The starting design is a 74-residue minibinder that lays two helices against its target, a bacterial transcriptional regulator of the ArsR family.

Target sequence: MEKSHQRRKSKRYWRSPVESERLCEIFKLLGDPVKLEIIGILSLRSSSVCELVYLIGKSQPCISHHLKMLRAYGLIEGKKRGRFTIFSFIREGNNGLNEELVNIIRKYTPLEEVIKKVKEVEEIGREEICRKVKG

Starting design: PPAAAAPADADDDDEDRAMRKLIKPFLDVLKKSSGEGGSFQEFIVDLFVAIFRLLFPGISDEAIRELIRRALSQ

Here is the predicted structure of the unmutated complex.
Amino acid sequence: MEKSHQRRKSKRYWRSPVESERLCEIFKLLGDPVKLEIIGILSLRSSSVCELVYLIGKSQPCISHHLKMLRAYGLIEGKKRGRFTIFSFIREGNNGLNEELVNIIRKYTPLEEVIKKVKEVEEIGREEICRKVKG
Amino acid sequence: PPAAAAPADADDDDEDRAMRKLIKPFLDVLKKSSGEGGSFQEFIVDLFVAIFRLLFPGISDEAIRELIRRALSQ
């Protein structure tokens, strides 16, 4: 008896206009190839800014700016580990959108090349990578 | 909206207006991406489908893709 009343209206609309605005901003952010590349890498491996600079080939201010925007919308998190801030992808965020996002990105991103680059960084090491990036 | 002055079922008109206001920013982004073409457009469409399912639980993927077709044909 009670289950039949749960099928109606409440599922037709998303619960809050604020959440719809947030999802729209996330949608706009993801129209940027650099942000997609960052998410693709972080979905495979947590990384410092230096490591992302090395992998993507953009300047450190550029990478840092993208990370700030992605962090602001709950797509990634950063934690200090020693002298580094290590960024990680948040799979369980934004009401399940984050997990769907990784699946979509991997469908359209050349996965073999990303894996190869990630393995190279793992073999070299974060300390050495950051020394190379600073230069 | 033409029905705003017809009070017979104002709740339906208010819900329809609210829904259009809710999804319009997503449709605007989708229309801007249609000039890109190729695999990037397919990525944007799949992302839109994923977000739209969050906004309207229970809507079918076919219904969402039809909405996209109509938006892009304009």
């Amino acid at each position: 008896m009670e289950k039949s009343h749960q099928r109606r209206k409440s599922k037709r609309y998303w619960r809050s206009p604020v959440e719809s605005e947030r999802l729209c901003e996330i949608f706009k952010l993801l129209g940027d190839p650099v942000k997609l590349e960052i998410i693709g890498i972080l979905s495979l491996r947590s990384s410092s800014v230096c490591e992302l600079v090395y992998l993507i080939g953009k300047s450190q201010p550029c990478i840092s700016h993208h990370l700030k925007m992605l962090r602001a919308y709950g797509l990634i998190e950063g934690k200090k580990r020693g002298r580094f801030t290590i960024f990680s992808f948040i799979r369980e965020g934004n009401n399940g959108l984050n997990e769907e996002l990784v699946n979509i990105i991997r469908k359209y991103t050349p996965l073999e090349e990303v894996i190869k680059k990630v393995k190279e960084v793992e073999e070299i090491g974060r300390e050495e990578i950051c020394r190379k990036v600073k230069g | 909206p033409p029905a705003a002055a017809a009070p017979a079922d104002a709740d339906d008109d208010d819900e329809d207006r609210a829904m259009r206001k809710l999804i319009k920013p997503f449709l605007d982004v989708l229309k801007k991406s249609s000039g890109e073409g190729g695999s990037f457009q397919e990525f944007i469409v799949d992302l839109f489908v994923a977000i739209f399912r969050l906004l309207f639980p229970g809507i079918s993927d076919e219904a969402i893709r039809e909405l996209i077709r109509r938006a892009l044909s304009q």

The binder's first helix runs along the target's S20, L23, C24 and F27. Its second helix also covers F27, then reaches across to L36 and the stretch from N95 to Y108. Most of the contact is hydrophobic. All structures and outcomes here are computed predictions, and none has been measured in the lab.

## Mutant 1: E15I+D46W

Against the target, E15I+D46W is predicted to perform worse than the starting design. The binder's E15 only grazes the target's R12, but its D46 forms a salt bridge with the target's K107 and a hydrogen bond to Y108. Tryptophan cannot keep that charge pairing, which is a plausible cost. The mutant's placement is too uncertain to read new contacts from, so neither change can be singled out.

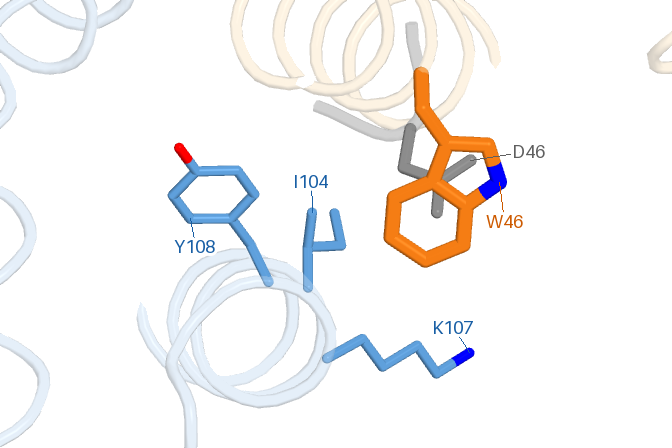
D46W beside the target's I104, K107 and Y108, with the old side chain in gray, the new one in orange and target residues in blue. Dashes in these pictures mark polar contacts in a single prediction; the discussion ignores those that don't recur across predictions.

## Mutant 2: F43Y

The modeled complex suggests that F43Y tightens binding relative to the starting design. The binder's F43 sits among the target's L36, L101, I104, I105 and Y108. Tyrosine keeps most of these neighbors, trades L101 for L30, and hydrogen bonds to the L30 backbone. Its hydroxyl thus finds a polar partner in a greasy pocket, which may help. This becomes the best design so far.

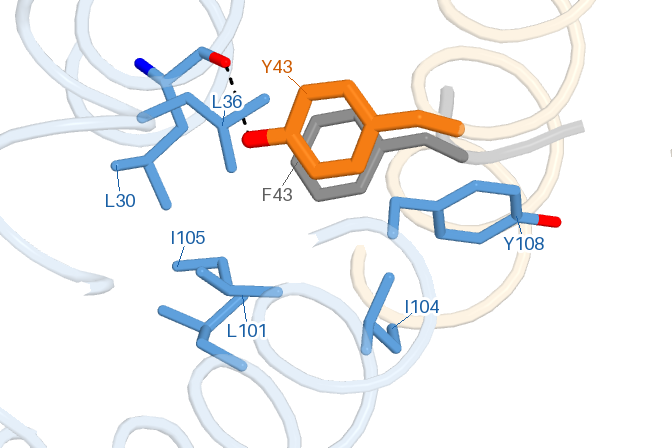
F43Y among the target's L30, L36, L101, I104, I105 and Y108.

## Mutant 3: L22F+Y43I

When L22F+Y43I is introduced, predicted binding is no different from the best design so far. Isoleucine at binder position 43 loses the hydrogen bond but still touches the target's L36, I105 and Y108. The binder's F22 adds the target's S20 to an existing contact with C24. Gains may offset losses, but the hydrogen bond is evidently dispensable in this combination. The design keeps Y43.

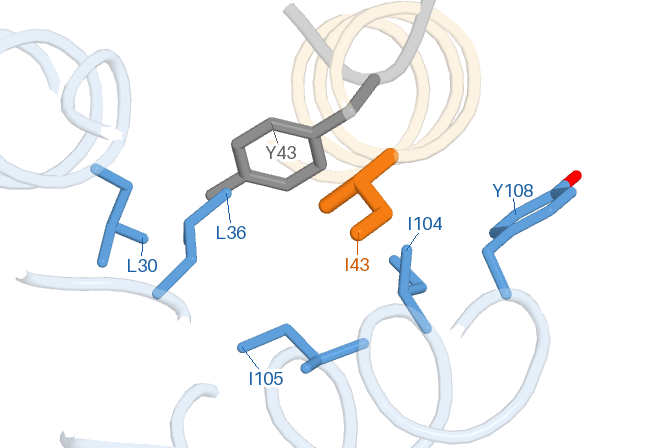
Y43I with the target's L30, L36, I104, I105 and Y108.

## Mutant 4: F26M+F48W

F26M+F48W is expected to do worse against the target than the best design so far. Both binder positions lean on the target's F27 before and after, but M26 gives up contact with C24, and the bulkier W48 finds no new partner. Losing the ring at 26 or crowding at 48 could be responsible.

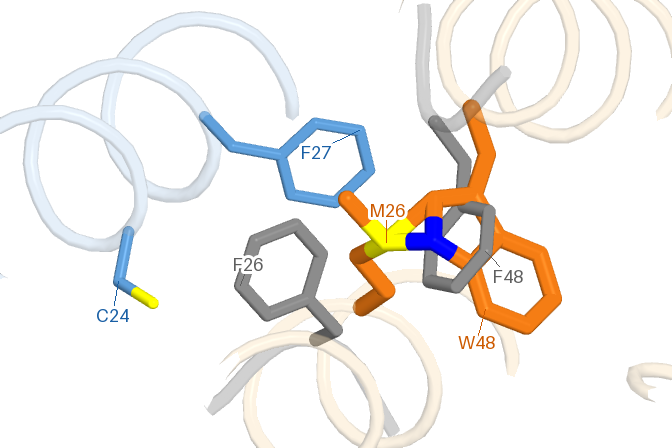
F26M+F48W next to the target's C24 and F27.

## Mutant 5: L54R

The model suggests that L54R leaves binding about where it is. The binder's L54 touches the target's L23 and L97. Arginine keeps L97 and loses L23, while adding a salt bridge with E100 and a hydrogen bond to the N95 backbone. The polar gains may simply balance the lost hydrophobic contact, and the mutant is set aside.

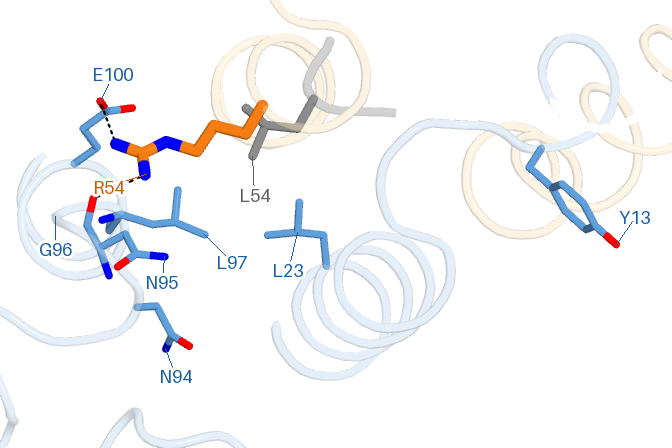
L54R near the target's L23, N95, L97 and E100.

## Mutant 6: V29L+L47V

With V29L+L47V, the complex is predicted to be about as tight as before. The binder's L29 adds the target's K28 to its contact with F27, and the smaller V47 keeps F27 and L30 while picking up L101. A few contacts slip elsewhere, but this patch seems to tolerate a reshuffling of aliphatic side chains.

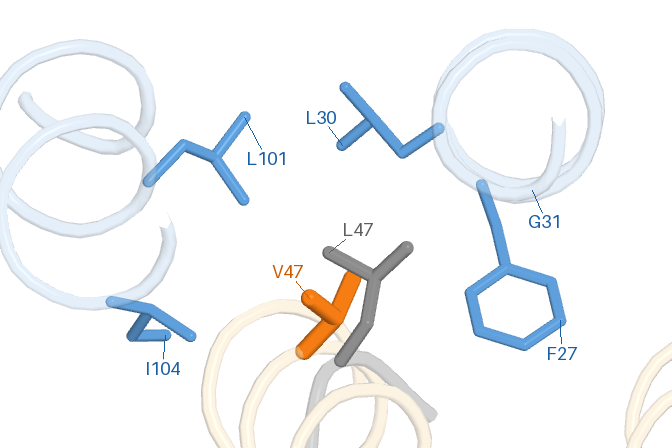
L47V with the target's F27, L30, G31, L101 and I104.

## Mutant 7: E36Q+E42I

Against the target, E36Q+E42I is predicted to fall short of the best design so far. The binder's Q36 settles against the target's P33, which glutamate only brushes, and I42 rests on the target's Y108 as E42 does. Nearby, the binder's D46 loses its salt bridge with the target's K107. That may be the cost, though it cannot be traced to either change alone.

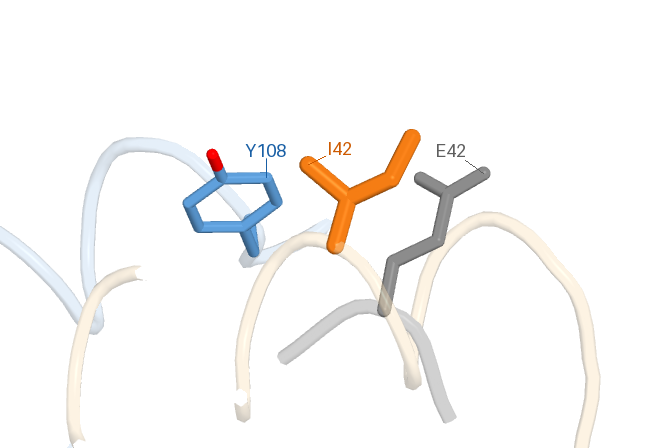
E42I beside the target's Y108.

## Mutant 8: F26R+V29W

The modeled complex suggests that F26R+V29W loosens binding. The binder's R26 still touches the target's C24 and F27, and W29 reaches G31 as well as F27. However, the binder's F40 loses the target's P33 and L36, and its I44 loses G31. A charge on this hydrophobic patch could be unfavorable, or the large tryptophan could be nudging the second helix away.

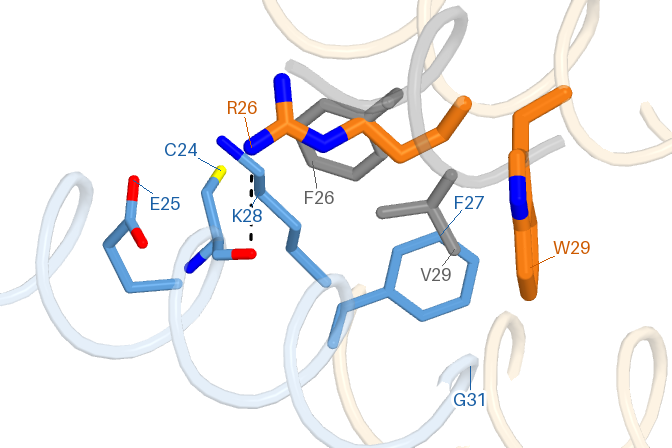
F26R+V29W near the target's C24, F27, K28 and G31.

## Mutant 9: A50L+L54R

When A50L+L54R is introduced, the predicted complex is tighter. The binder's A50 hardly reaches the target's E100 and I104, whereas leucine rests against both, plus L97 and L101. The binder's R54 again bonds to the target's E100 and N95 backbone, this time keeping L23 and adding a backbone hydrogen bond to R15.

Since L54R alone is neutral, the gain probably comes from leucine filling an underused space, perhaps in cooperation with the arginine. Both changes join F43Y in the best design so far.

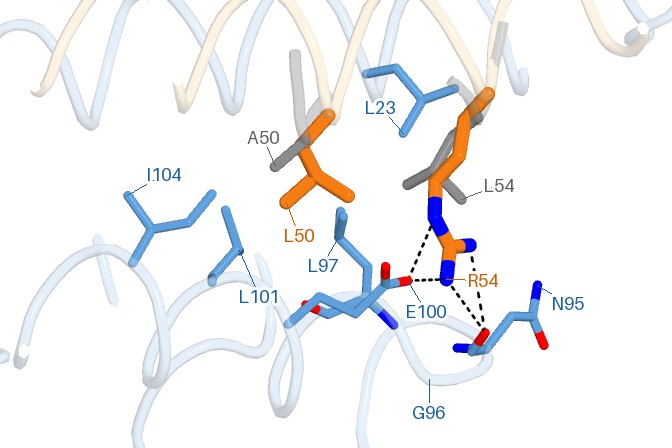
A50L+L54R near the target's L23, N95, L97, E100, L101 and I104, with the old binder overlaid on the new pose.

## Mutant 10: L50F+R53M

L50F+R53M is predicted to perform on par with the new best design so far. The binder's F50 touches the same target residues as leucine, suggesting that either large hydrophobic side chain can fill the space. Its M53 gives up arginine's salt bridge with the target's E100, with no evident net cost.

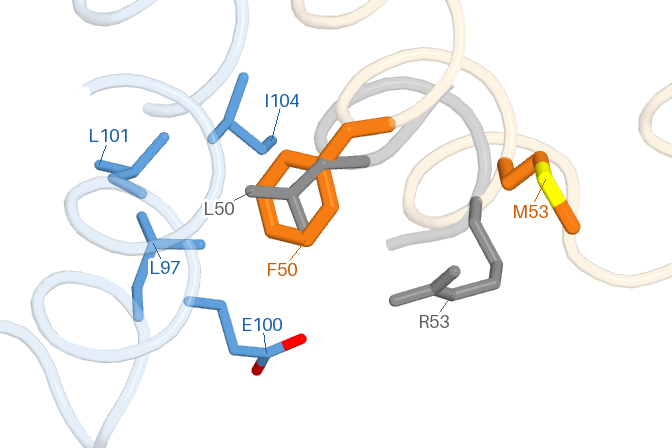
L50F+R53M with the target's L97, E100, L101 and I104.

## Mutant 11: E42A

The model suggests that E42A does not change binding. Alanine still touches the target's Y108 and keeps the hydrogen bond to it, which comes from the binder's backbone. The glutamate's charge therefore seems to contribute little.

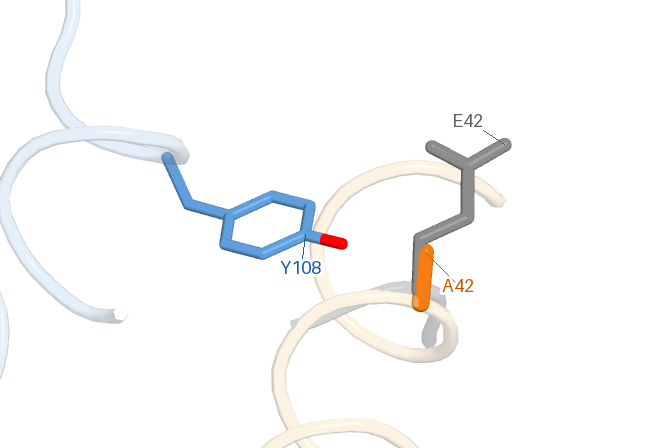
E42A beside the target's Y108.

## Mutant 12: A4L+P7H

With A4L+P7H, predicted binding is no different. Both positions lie in the binder's N-terminal tail, and neither makes lasting contact with the target before or after.

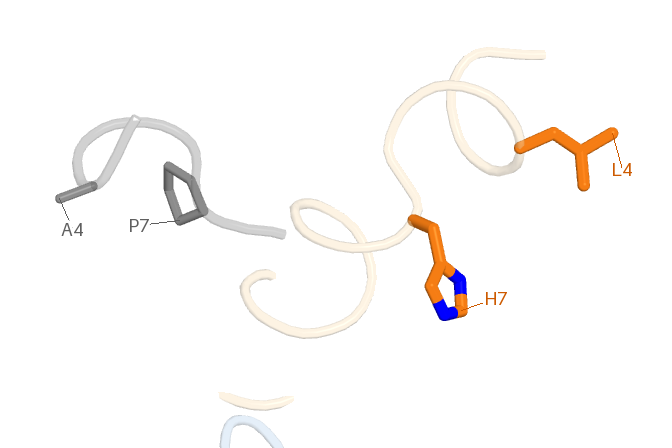
A4L+P7H, with the old binder overlaid on the new pose and no target residue close enough to draw.

## Mutant 13: A4S+E42Q

Against the target, A4S+E42Q is expected to match the best design so far. The binder's S4 stays clear of the interface. Its Q42 still leans on the target's Y108 but loses the backbone hydrogen bond, so that bond also looks optional.

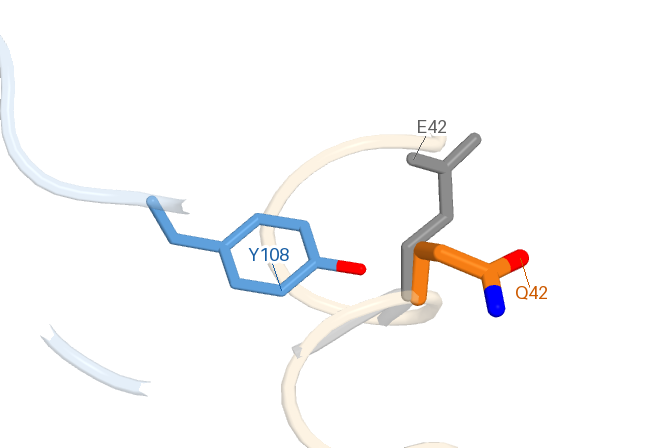
E42Q beside the target's Y108.

## Mutant 14: A4W+F48V

The modeled complex suggests that A4W+F48V makes little difference to binding. The binder's W4 only skims the target's W14. Its V48 keeps contact with the target's F27, although the binder's F40 and I44 shed some contacts. Position 48 apparently does not need a ring.

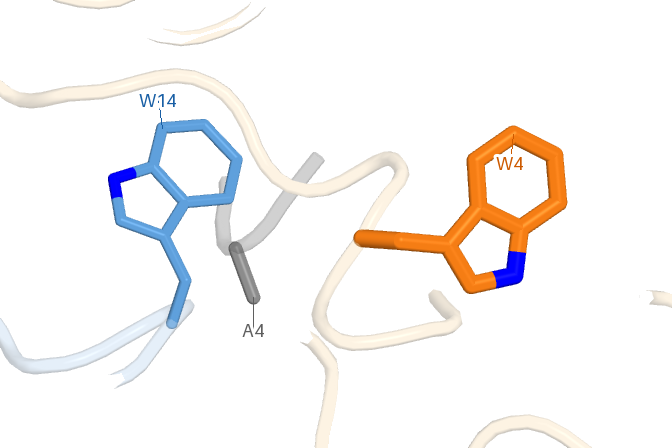
A4W near the target's W14, with the old binder overlaid on the new pose.

## Mutant 15: D11A+A18S

When D11A+A18S is introduced, the complex is predicted to hold about as well as before. Binder position 11 loses its salt bridge with the target's K9, and position 18 shifts from the target's Y13 to W14. These peripheral contacts seem to carry little weight.

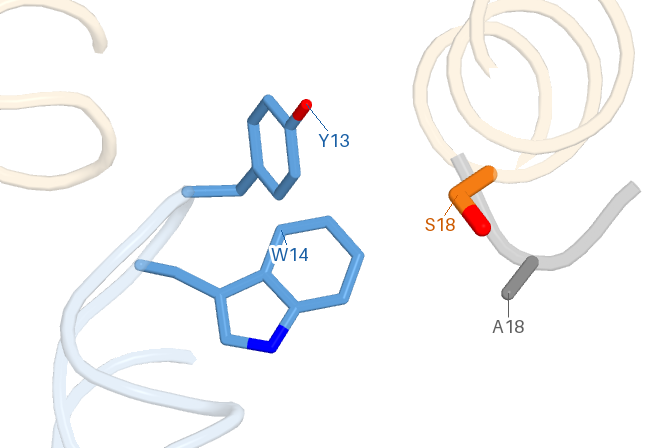
A18S near the target's Y13 and W14.

## Mutant 16: A18G

A18G is predicted to perform on par with the best design so far. Removing the binder's methyl group ends its contact with the target's Y13, again suggesting that this edge matters little. The design keeps A18.

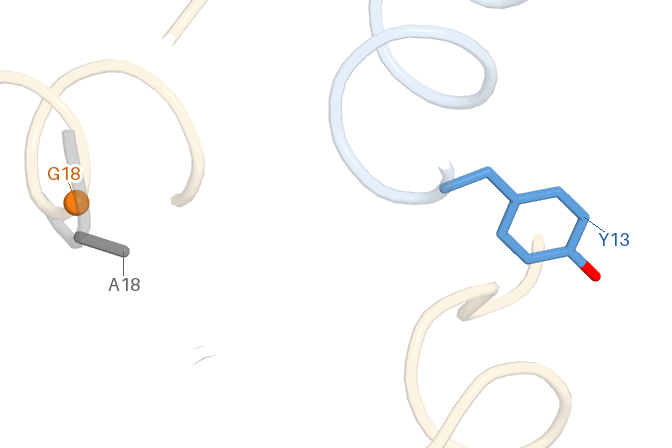
A18G near the target's Y13.

## Mutant 17: P25A+I51L

The modeled complex suggests that P25A+I51L tightens binding by a large margin. The binder's P25 touches the target's K28, and alanine reaches F27 too. The binder's L51 keeps the target's F27 and L97 while swapping L23 for I26. Elsewhere, the binder's L22 gains contact with the target's F27, its V29 with G31, and its E36 with P33, though a few other contacts are lost.

Proline lacks the backbone NH that a helix uses for hydrogen bonding, so alanine may let the first helix settle better. Leucine may also fit its hydrophobic site better than beta-branched isoleucine. Neither change is tested alone, so the credit belongs to the pair, and both are kept.

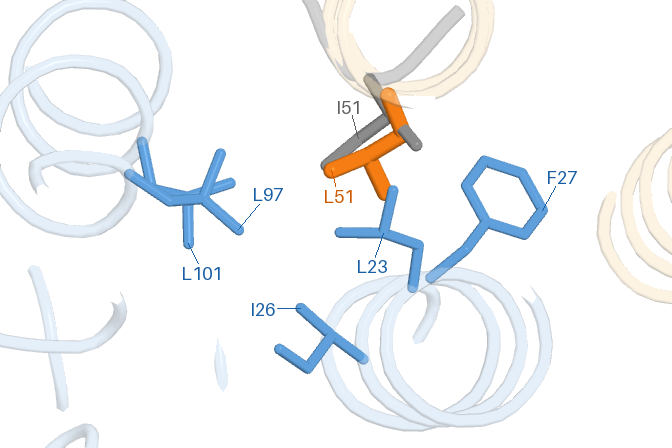
I51L among the target's L23, I26, F27, L97 and L101.

## What this target wants

The best design overall carries P25A+F43Y+A50L+I51L+L54R. It is predicted to bind far better than the starting design, with a confidently modeled interface.

Final design: PPAAAAPADADDDDEDRAMRKLIKAFLDVLKKSSGEGGSFQEYIVDLFVLLFRRLFPGISDEAIRELIRRALSQ

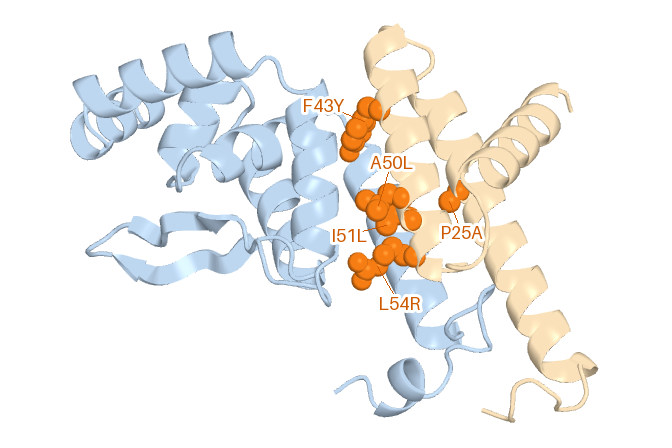
The final complex, with the target in pale blue, the binder in pale orange and the side chains that differ from the start as orange spheres.

The predictions favor a hydrophobic face built around the target's F27, supplied by binder positions 22, 25, 26, 29, 44, 47, 48 and 51. Alanine at 25 with leucine at 51 is the preferred pairing. Phenylalanine is the safest choice at 26, since both mutants replacing it fare worse, though each carries a second change. Positions 47 and 48 can accept valine.

Along the target's L97 to Y108, the predictions favor a large hydrophobic residue at binder position 50 and tyrosine over phenylalanine at 43, where isoleucine also works alongside L22F. At the rim, the binder's D46 pairs with the target's K107 and looks worth keeping, while its R54 suits the target's E100 but brings no predicted gain alone.

Tryptophan at binder position 29, 46 or 48, and E36Q+E42I, are best avoided, with the caveat that all are tested only as paired changes. Changes at binder positions 4, 7, 11 and 18, or alanine or glutamine at 42, do little to predicted binding.